# Binding the Strand Edge of an Exiguobacterium Thioesterase Superfamily Protein

The surface covered by the binder is an exposed β-strand, together with a neighboring helix and several loops, on a thioesterase superfamily protein from Exiguobacterium. The binder is a 94-residue miniprotein. All structures and binding outcomes described here are computed, and none is measured.

Target sequence: MRVPSYINDLDQWLEQMKHGTRLDVAVRFAETDAYGHMNNRVPFVYFEDVRTLMLEETGYSLANDGIVVVADAQCNYIRQVYPRARLAVYAYPVQVGTASCDVHYAAFSEQEELMFTGRTSMVQIDRSGNAFPWNEAYKNSLQNRFESVII

Starting binder sequence: GVSLDDLDLDAEFSVRIRPRSPSRAALVDLSSYRLDLRQEDGRAEFRFETPDGVSAVYSQDGDAVTDELSAPPDVRLEVEIEDADGRVARFEIQ

Here is the predicted structure of the unmutated complex.
Amino acid sequence: MRVPSYINDLDQWLEQMKHGTRLDVAVRFAETDAYGHMNNRVPFVYFEDVRTLMLEETGYSLANDGIVVVADAQCNYIRQVYPRARLAVYAYPVQVGTASCDVHYAAFSEQEELMFTGRTSMVQIDRSGNAFPWNEAYKNSLQNRFESVII
Amino acid sequence: GVSLDDLDLDAEFSVRIRPRSPSRAALVDLSSYRLDLRQEDGRAEFRFETPDGVSAVYSQDGDAVTDELSAPPDVRLEVEIEDADGRVARFEIQ
């Protein structure tokens, strides 16, 4: 496996990711292409789902806080994923900026094989589309849930 | 960089999408977009759709498909695709 550039120590990173927010999915047949593999757009949908769970789990409210958008997105496809495969997809916030957060993702098969990884930069914006700072209460919530996050 | 057709997409590879200057005044929510990268009959194709149904198709054979059906927003996105051998294809969506 070629280690993605955003991963410094693969073994340590894999262990960290298993403490992240977890989403269990079964790959739907409609999520595969004509060659019988999961379409390469599907991981980005899973990343959005598990990131939304992460936000909910840490008390982020789109009604009361801000709007979160993705300004940089990457997926690293490592092993082919077939219809009906069961995946555990994790999200872990790695580094928090003033209005941004770098979130990493990992998807494991039932056999605990790494199937794909990813990262997104999420940014908090107001309704005018301007970035604005995370409040301190939310940053504290992230640190309480995610021991390794850098703020 | 290399062309999209030179990549080995049957092995490990990565796709990255990010906004690029000079039209980065507005942030784009990339999670609302659909992308599809395919390799078929020796040709690689990258398809990109906005939630509004605006789409673009990019291929190496020049003008295999023209740009989207409606005027795009003033947003420039860079797509970077890298295979296991470190070959990198880059192109922009306008």
């Amino acid at each position: 496996m070629r280690v993605p550039s955003y991963i410094n120590d693969l073994d340590q990173w894999l262990e960290q990711m298993k403490h992240g927010t977890r989403l269990d999915v079964a790959v739907r047949f409609a999520e595969t292409d004509a060659y019988g593999h999961m379409n390469n757009r599907v991981p980005f949908v899973y990343f959005e789902d598990v990131r939304t769970l992460m936000l909910e789990e840490t008390g982020y409210s789109l009604a009361n806080d801000g709007i979160v958008v993705v300004a940089d997105a990457q997926c690293n496809y490592i092993r082919q994923v077939y219809p009906r495969a069961r995946l555990a997809v994790y999200a872990y916030p790695v580094q928090v900026g003033t209005a941004s957060c770098d979130v990493h993702y990992a998807a494991f098969s039932e056999q605990e094989e790494l199937m794909f990884t990813g990262r997104t930069s999420m940014v908090q914006i107001d309704r005018s589309g301007n970035a604005f700072p995370w409040n301190e209460a939310y940053k504290n919530s992230l640190q309480n849930r995610f021991e390794s996050v850098i703020i | 960089g290399v062309s999209l057709d030179d990549l080995d997409l049957d092995a490990e590879f990565s796709v990255r999408i990010r906004p690029r200057s000079p039209s980065r005044a507005a942030l784009v929510d990339l999670s609302s977009y659909r992308l599809d990268l395919r390799q078929e009959d020796g040709r690689a194709e990258f398809r990109f759709e906005t939630p509004d149904g605006v789409s673009a198709v990019y291929s190496q054979d020049g003008d295999a498909v023209t740009d989207e059906l409606s005027a795009p927003p003033d947003v420039r996105l860079e797509v970077e695709i890298e295979d296991a051998d470190g070959r990198v294809a880059r192109f922009e969506i306008q």

Binder residues F13, V15 and I17 pair their backbones with target Y77, C75 and A73, while binder L30 pairs with target V70. The binder's second strand lies by target N39, N40, R41 and F44. Each variant is built on the best design so far, called the incumbent, and compared with it. All changes are in the binder.

## D10N, R16T and D29Y

Binder D10 grazes target Q80. Binder R16 forms a salt bridge with target D72 and rests on Q74, near the like-charged R119. Binder D29 lies against target V69 and hydrogen-bonds to the V70 backbone.

The variant underperforms in silico and is dropped. T16 keeps only the Q74 contact, and neither N10 nor Y29 finds a steady partner. Losing the aspartate's grip on the strand may matter, but the three changes cannot be separated.

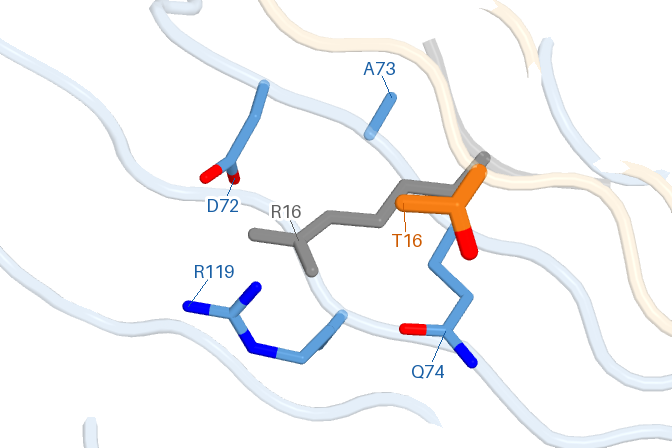
R16T beside target D72, A73, Q74 and R119, with the old side chain gray, the new one orange and target residues blue. Only one of the repeated predictions is pictured each time, with dashes for its possible hydrogen bonds; the text counts only contacts that most of the models share.

## R38L

Binder R38, in the second strand, has no steady target contact. Leucine leaves predicted binding about the same, so arginine stays. L38 also lacks a partner, suggesting that the charge here contributes little.

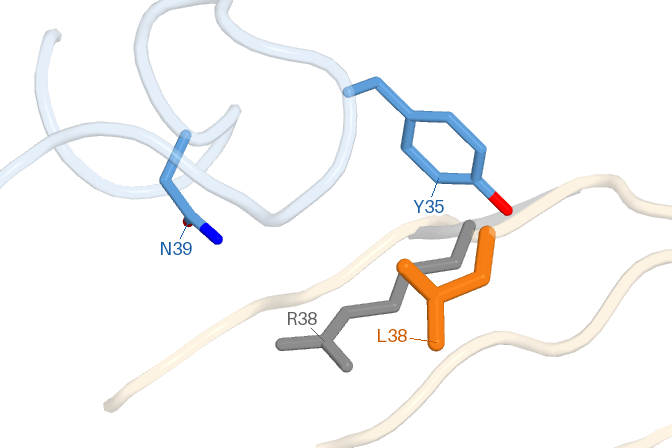
R38L with target Y35 and N39.

## L37I

Binder L37 hydrogen-bonds through its backbone to target N40. The variant ties with the incumbent in silico and is set aside. The β-branched I37 only brushes N40, but binder L30 gains packing on target A73, and binder R34 and L35 add contacts nearby, perhaps in compensation.

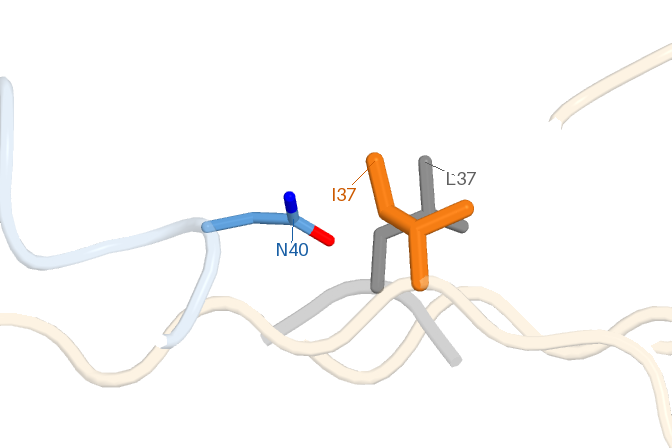
L37I next to target N40.

## V28F

Binder V28 sits in a loop, lightly touching target V70 and A71. Phenylalanine makes no clear predicted difference and is not kept. It merely skims target V69, apparently finding no pocket for its ring.

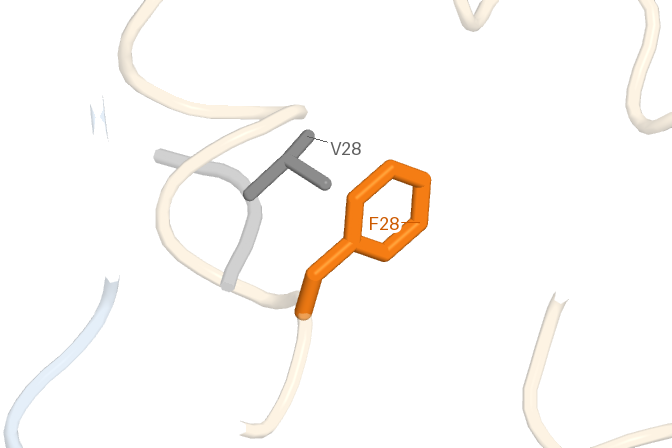
V28F, with the old binder laid onto the new pose and no target residue close enough to draw.

## F13N, R16E and D83G

Binder F13 packs against target N40 and Y77, R16 bridges to target D72, and D83 bonds through its backbone to target R2.

The result is a predicted loss, leaving the incumbent in place. N13 and G83 preserve their backbone bonds, but N13 no longer reaches N40, and E16 touches only Q74. An acid near D72 could be repelled, and asparagine offers less nonpolar surface than phenylalanine, though neither effect is isolated.

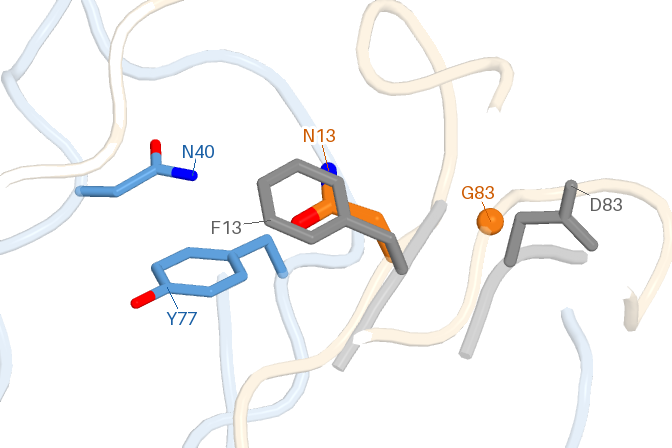
F13N and D83G, shown with target N40 and Y77.

## R16K and V28M

Binder R16 engages target D72 and Q74, while V28 is marginal to the interface. Predicted binding holds level, and neither change is retained. M28 has no steady contact, and K16 rests on Q74 without the salt bridge, which therefore seems dispensable.

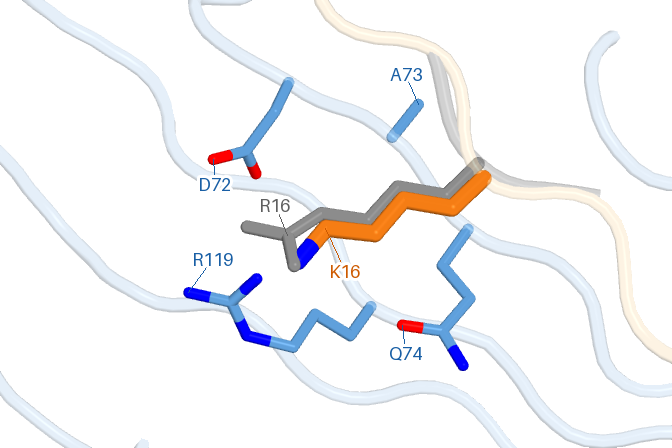
R16K among target D72, A73, Q74 and R119.

## R16Y

This change removes the charge of binder R16, which lies between acidic D72 and basic R119 on the target. The computed outcome is a draw, so R16 remains. Tyrosine packs on D72 and Q74 and hydrogen-bonds to D72. Giving up both an attraction and a repulsion may roughly balance.

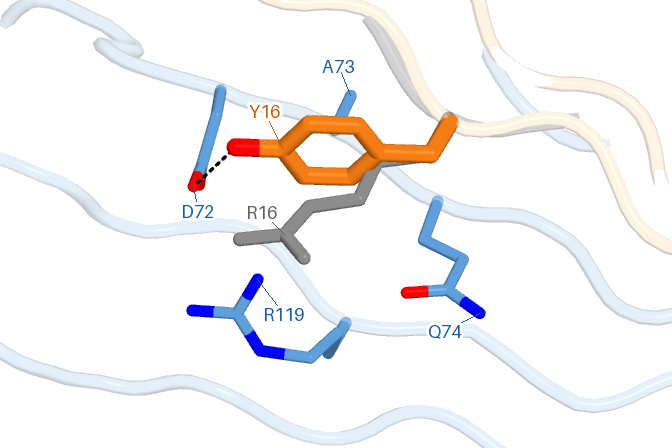
R16Y with target D72, A73, Q74 and R119.

## F13W

Binder F13 pairs with target Y77 and packs on both it and N40. Tryptophan performs comparably in silico and is not adopted. It keeps these contacts, and binder V15 now reaches target F44. The site appears to accommodate a larger ring without rewarding it.

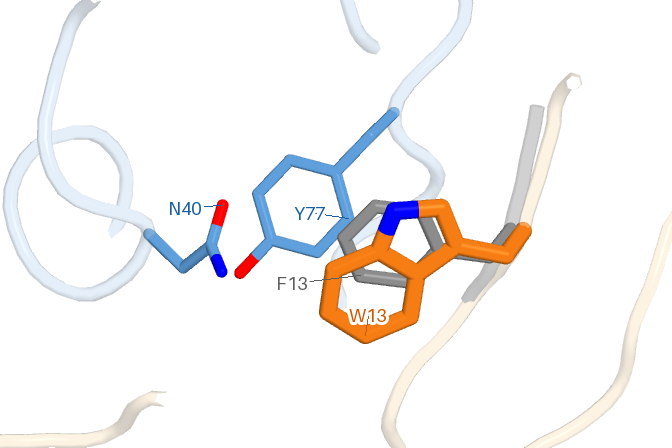
F13W beside target N40 and Y77.

## R38F

An aromatic ring replaces binder R38, which has no steady partner. There is no appreciable predicted gain or loss, and the incumbent stands. F38 does pack on target Y35, but this loop contact seems to add little.

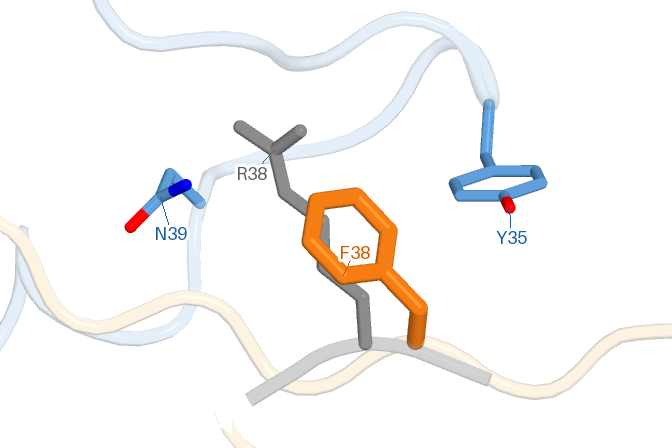
R38F near target Y35 and N39.

## F13Y, L35R and E82Y

Binder F13 contacts target N40 and Y77, L35 packs on the helix at target R41 and F44, and E82 forms a salt bridge with target R2.

Together the changes are neutral in silico, and none is kept. Y13 holds Y77 but leaves N40, R35 trades the helix for a hydrogen bond to Y77, and Y82 packs on R2 and bonds to target N76. New polar contacts may offset the lost packing.

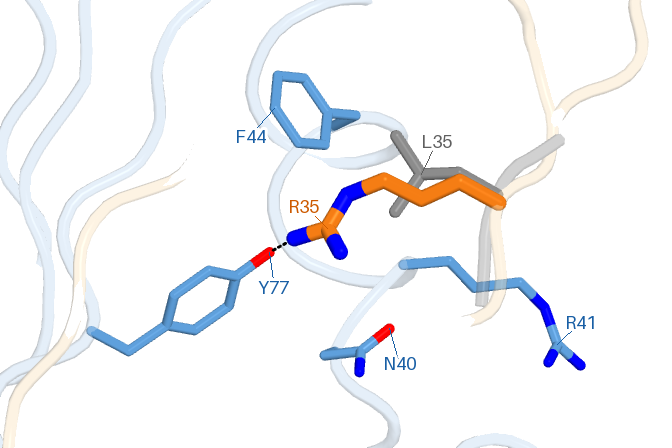
L35R with target N40, R41, F44 and Y77.

## L37I and D67A

Binder L37 makes its backbone bond to target N40, whereas D67, in the fifth strand, has no steady target contact.

This pair brings a predicted gain and becomes the incumbent. I37 only grazes N40, and A67 stays out of contact. Elsewhere, binder L30 packs on target A73 and binder Y33 on target F44, while a few other contacts lapse. Since L37I alone is neutral, D67A probably contributes, by itself or in combination, although no direct contact explains how.

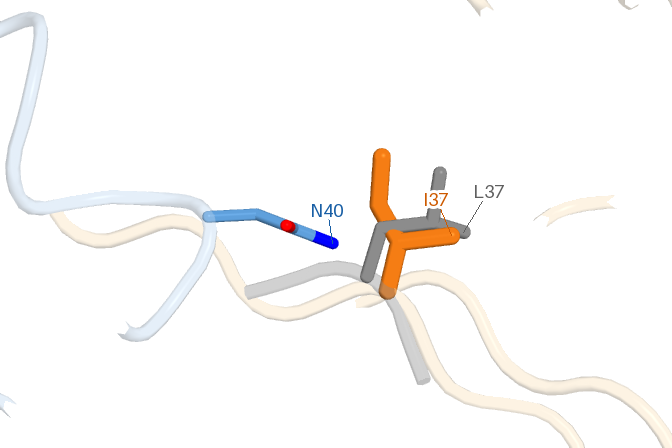
L37I alongside target N40.

## L27R and E82L

In the new incumbent, helical binder residue L27 lightly touches target A71 and V123, and E82 bridges to target R2. The variant is about even in silico and is passed over. R27 brushes a wider patch, including target I125 and G129, without settling, and L82 only skims R2. This salt bridge also appears nonessential.

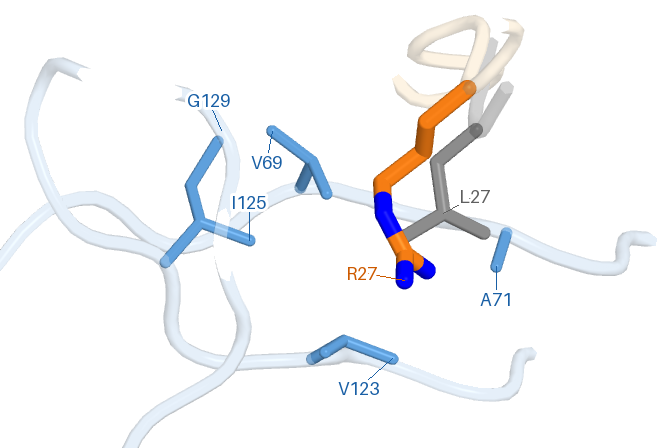
L27R with target V69, A71, V123, I125 and G129.

## E40M

Binder E40, in the second strand, makes glancing contact with target Y35. Predicted binding is essentially unchanged with methionine, so glutamate stays. M40 touches Y35 just as lightly, probably too little for its hydrophobicity to count.

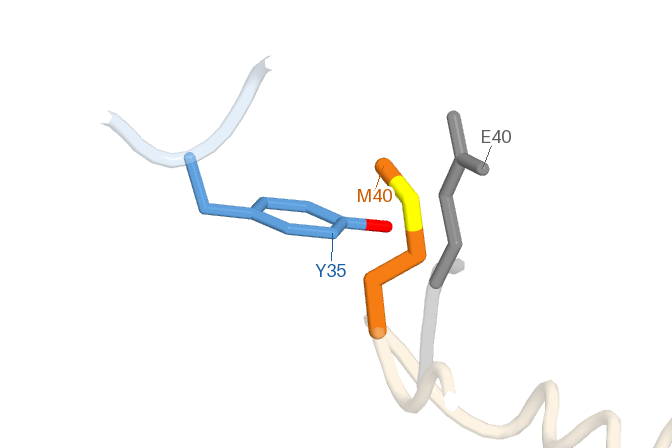
E40M near target Y35.

## L35M

In the incumbent, binder L35 only loosely touches target N39, N40, R41, F44 and Y77. Methionine outperforms it in silico and is carried forward. M35 packs on F44, and binder S31 gains a backbone bond to target R51. The flexible, unbranched side chain may reach the aromatic ring more easily in this setting.

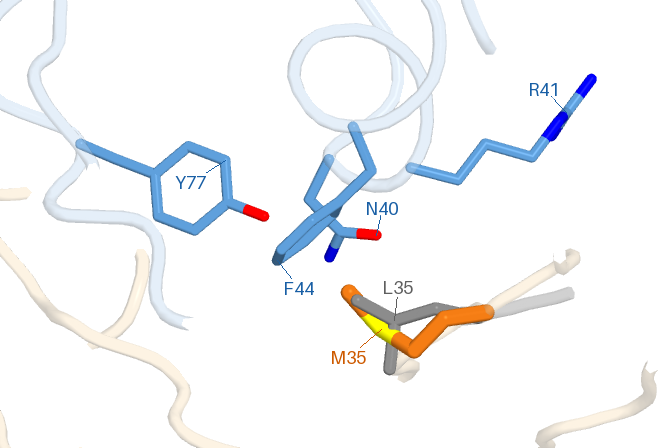
L35M among target N40, R41, F44 and Y77.

## D29A and I37T

Binder D29 packs on target V69 and bonds to the V70 backbone, while I37 grazes target N40.

A predicted loss follows, and both changes are discarded. T37 hydrogen-bonds to N40, but A29 loses steady contact, and binder L30 loses its backbone pairing with V70. Both variants that replace D29 underperform, suggesting that it anchors this loop, although each carries other changes.

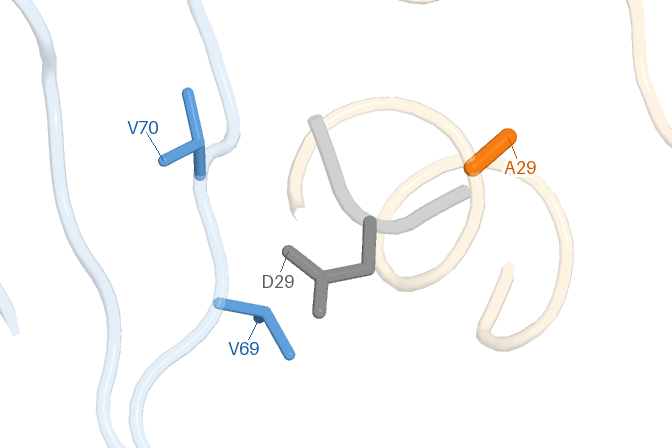
D29A beside target V69 and V70.

## R24A, Y33F and M35L

Binder R24, in the first helix, has no steady target contact. Loop residue Y33 packs on target F44 and A73, and M35 also packs on F44.

The variant yields a large predicted gain and takes over as incumbent. A24 remains out of contact, F33 packs on F44, and L35 packs on R41 and F44. Binder V15 joins them at F44, while binder I37 packs on target N40 and binder E40 hydrogen-bonds to target Y35.

Removing the tyrosine hydroxyl may let a tighter nonpolar cluster form around F44, but no single change can take the credit. The return of leucine suggests that the preference at position 35 depends on its neighbors.

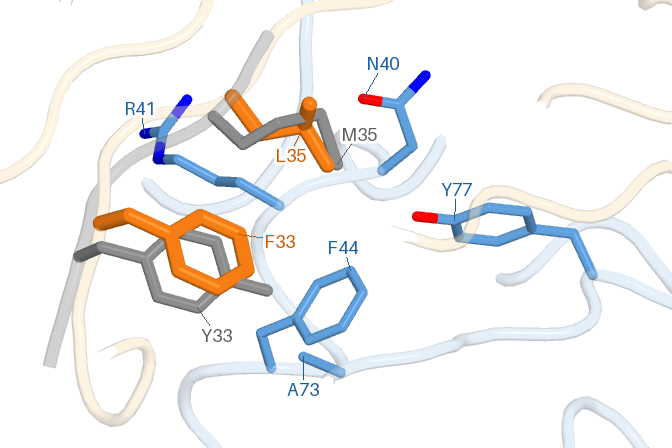
M35L and Y33F with target N40, R41, F44, A73 and Y77.

## What the predictions favor

This last variant is the best overall. It carries R24A, Y33F, L37I and D67A, far outperforms the starting design in silico, and has a confidently modelled interface.

Final binder sequence: GVSLDDLDLDAEFSVRIRPRSPSAAALVDLSSFRLDIRQEDGRAEFRFETPDGVSAVYSQDGDAVTAELSAPPDVRLEVEIEDADGRVARFEIQ

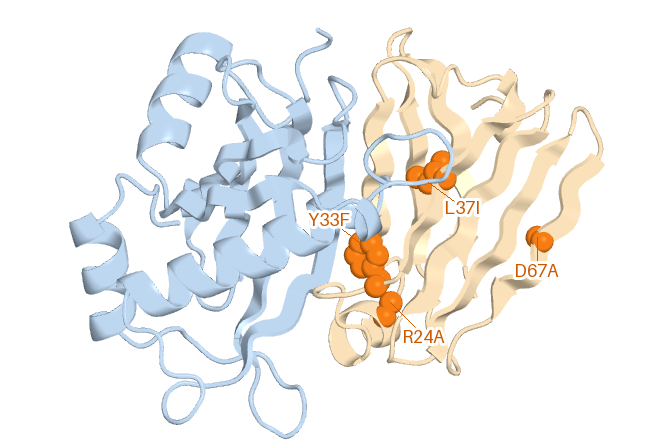
The final complex, with the target pale blue, the binder pale orange and side chains that differ from the start as orange spheres.

The predictions favor a binder that pairs its backbone with target V70, A73, C75 and Y77, here through positions 30, 17, 15 and 13. They also favor nonpolar side chains around target F44: valine at 15, phenylalanine at 33, and leucine or methionine at 35, depending on context. Aspartate at 29 appears worth keeping for its bond to V70.

Position 13 accepts different aromatic rings, position 16 accepts arginine, lysine or tyrosine, and position 37 accepts leucine or isoleucine. Alanines at 24 and 67 accompany predicted gains without steady target contact.

Replacing D29, placing asparagine at 13, or using threonine or glutamate at 16 is best avoided, with the caveat that the evidence comes from combined changes. Added hydrophobic side chains at 28, 38 and 40 bring no predicted benefit.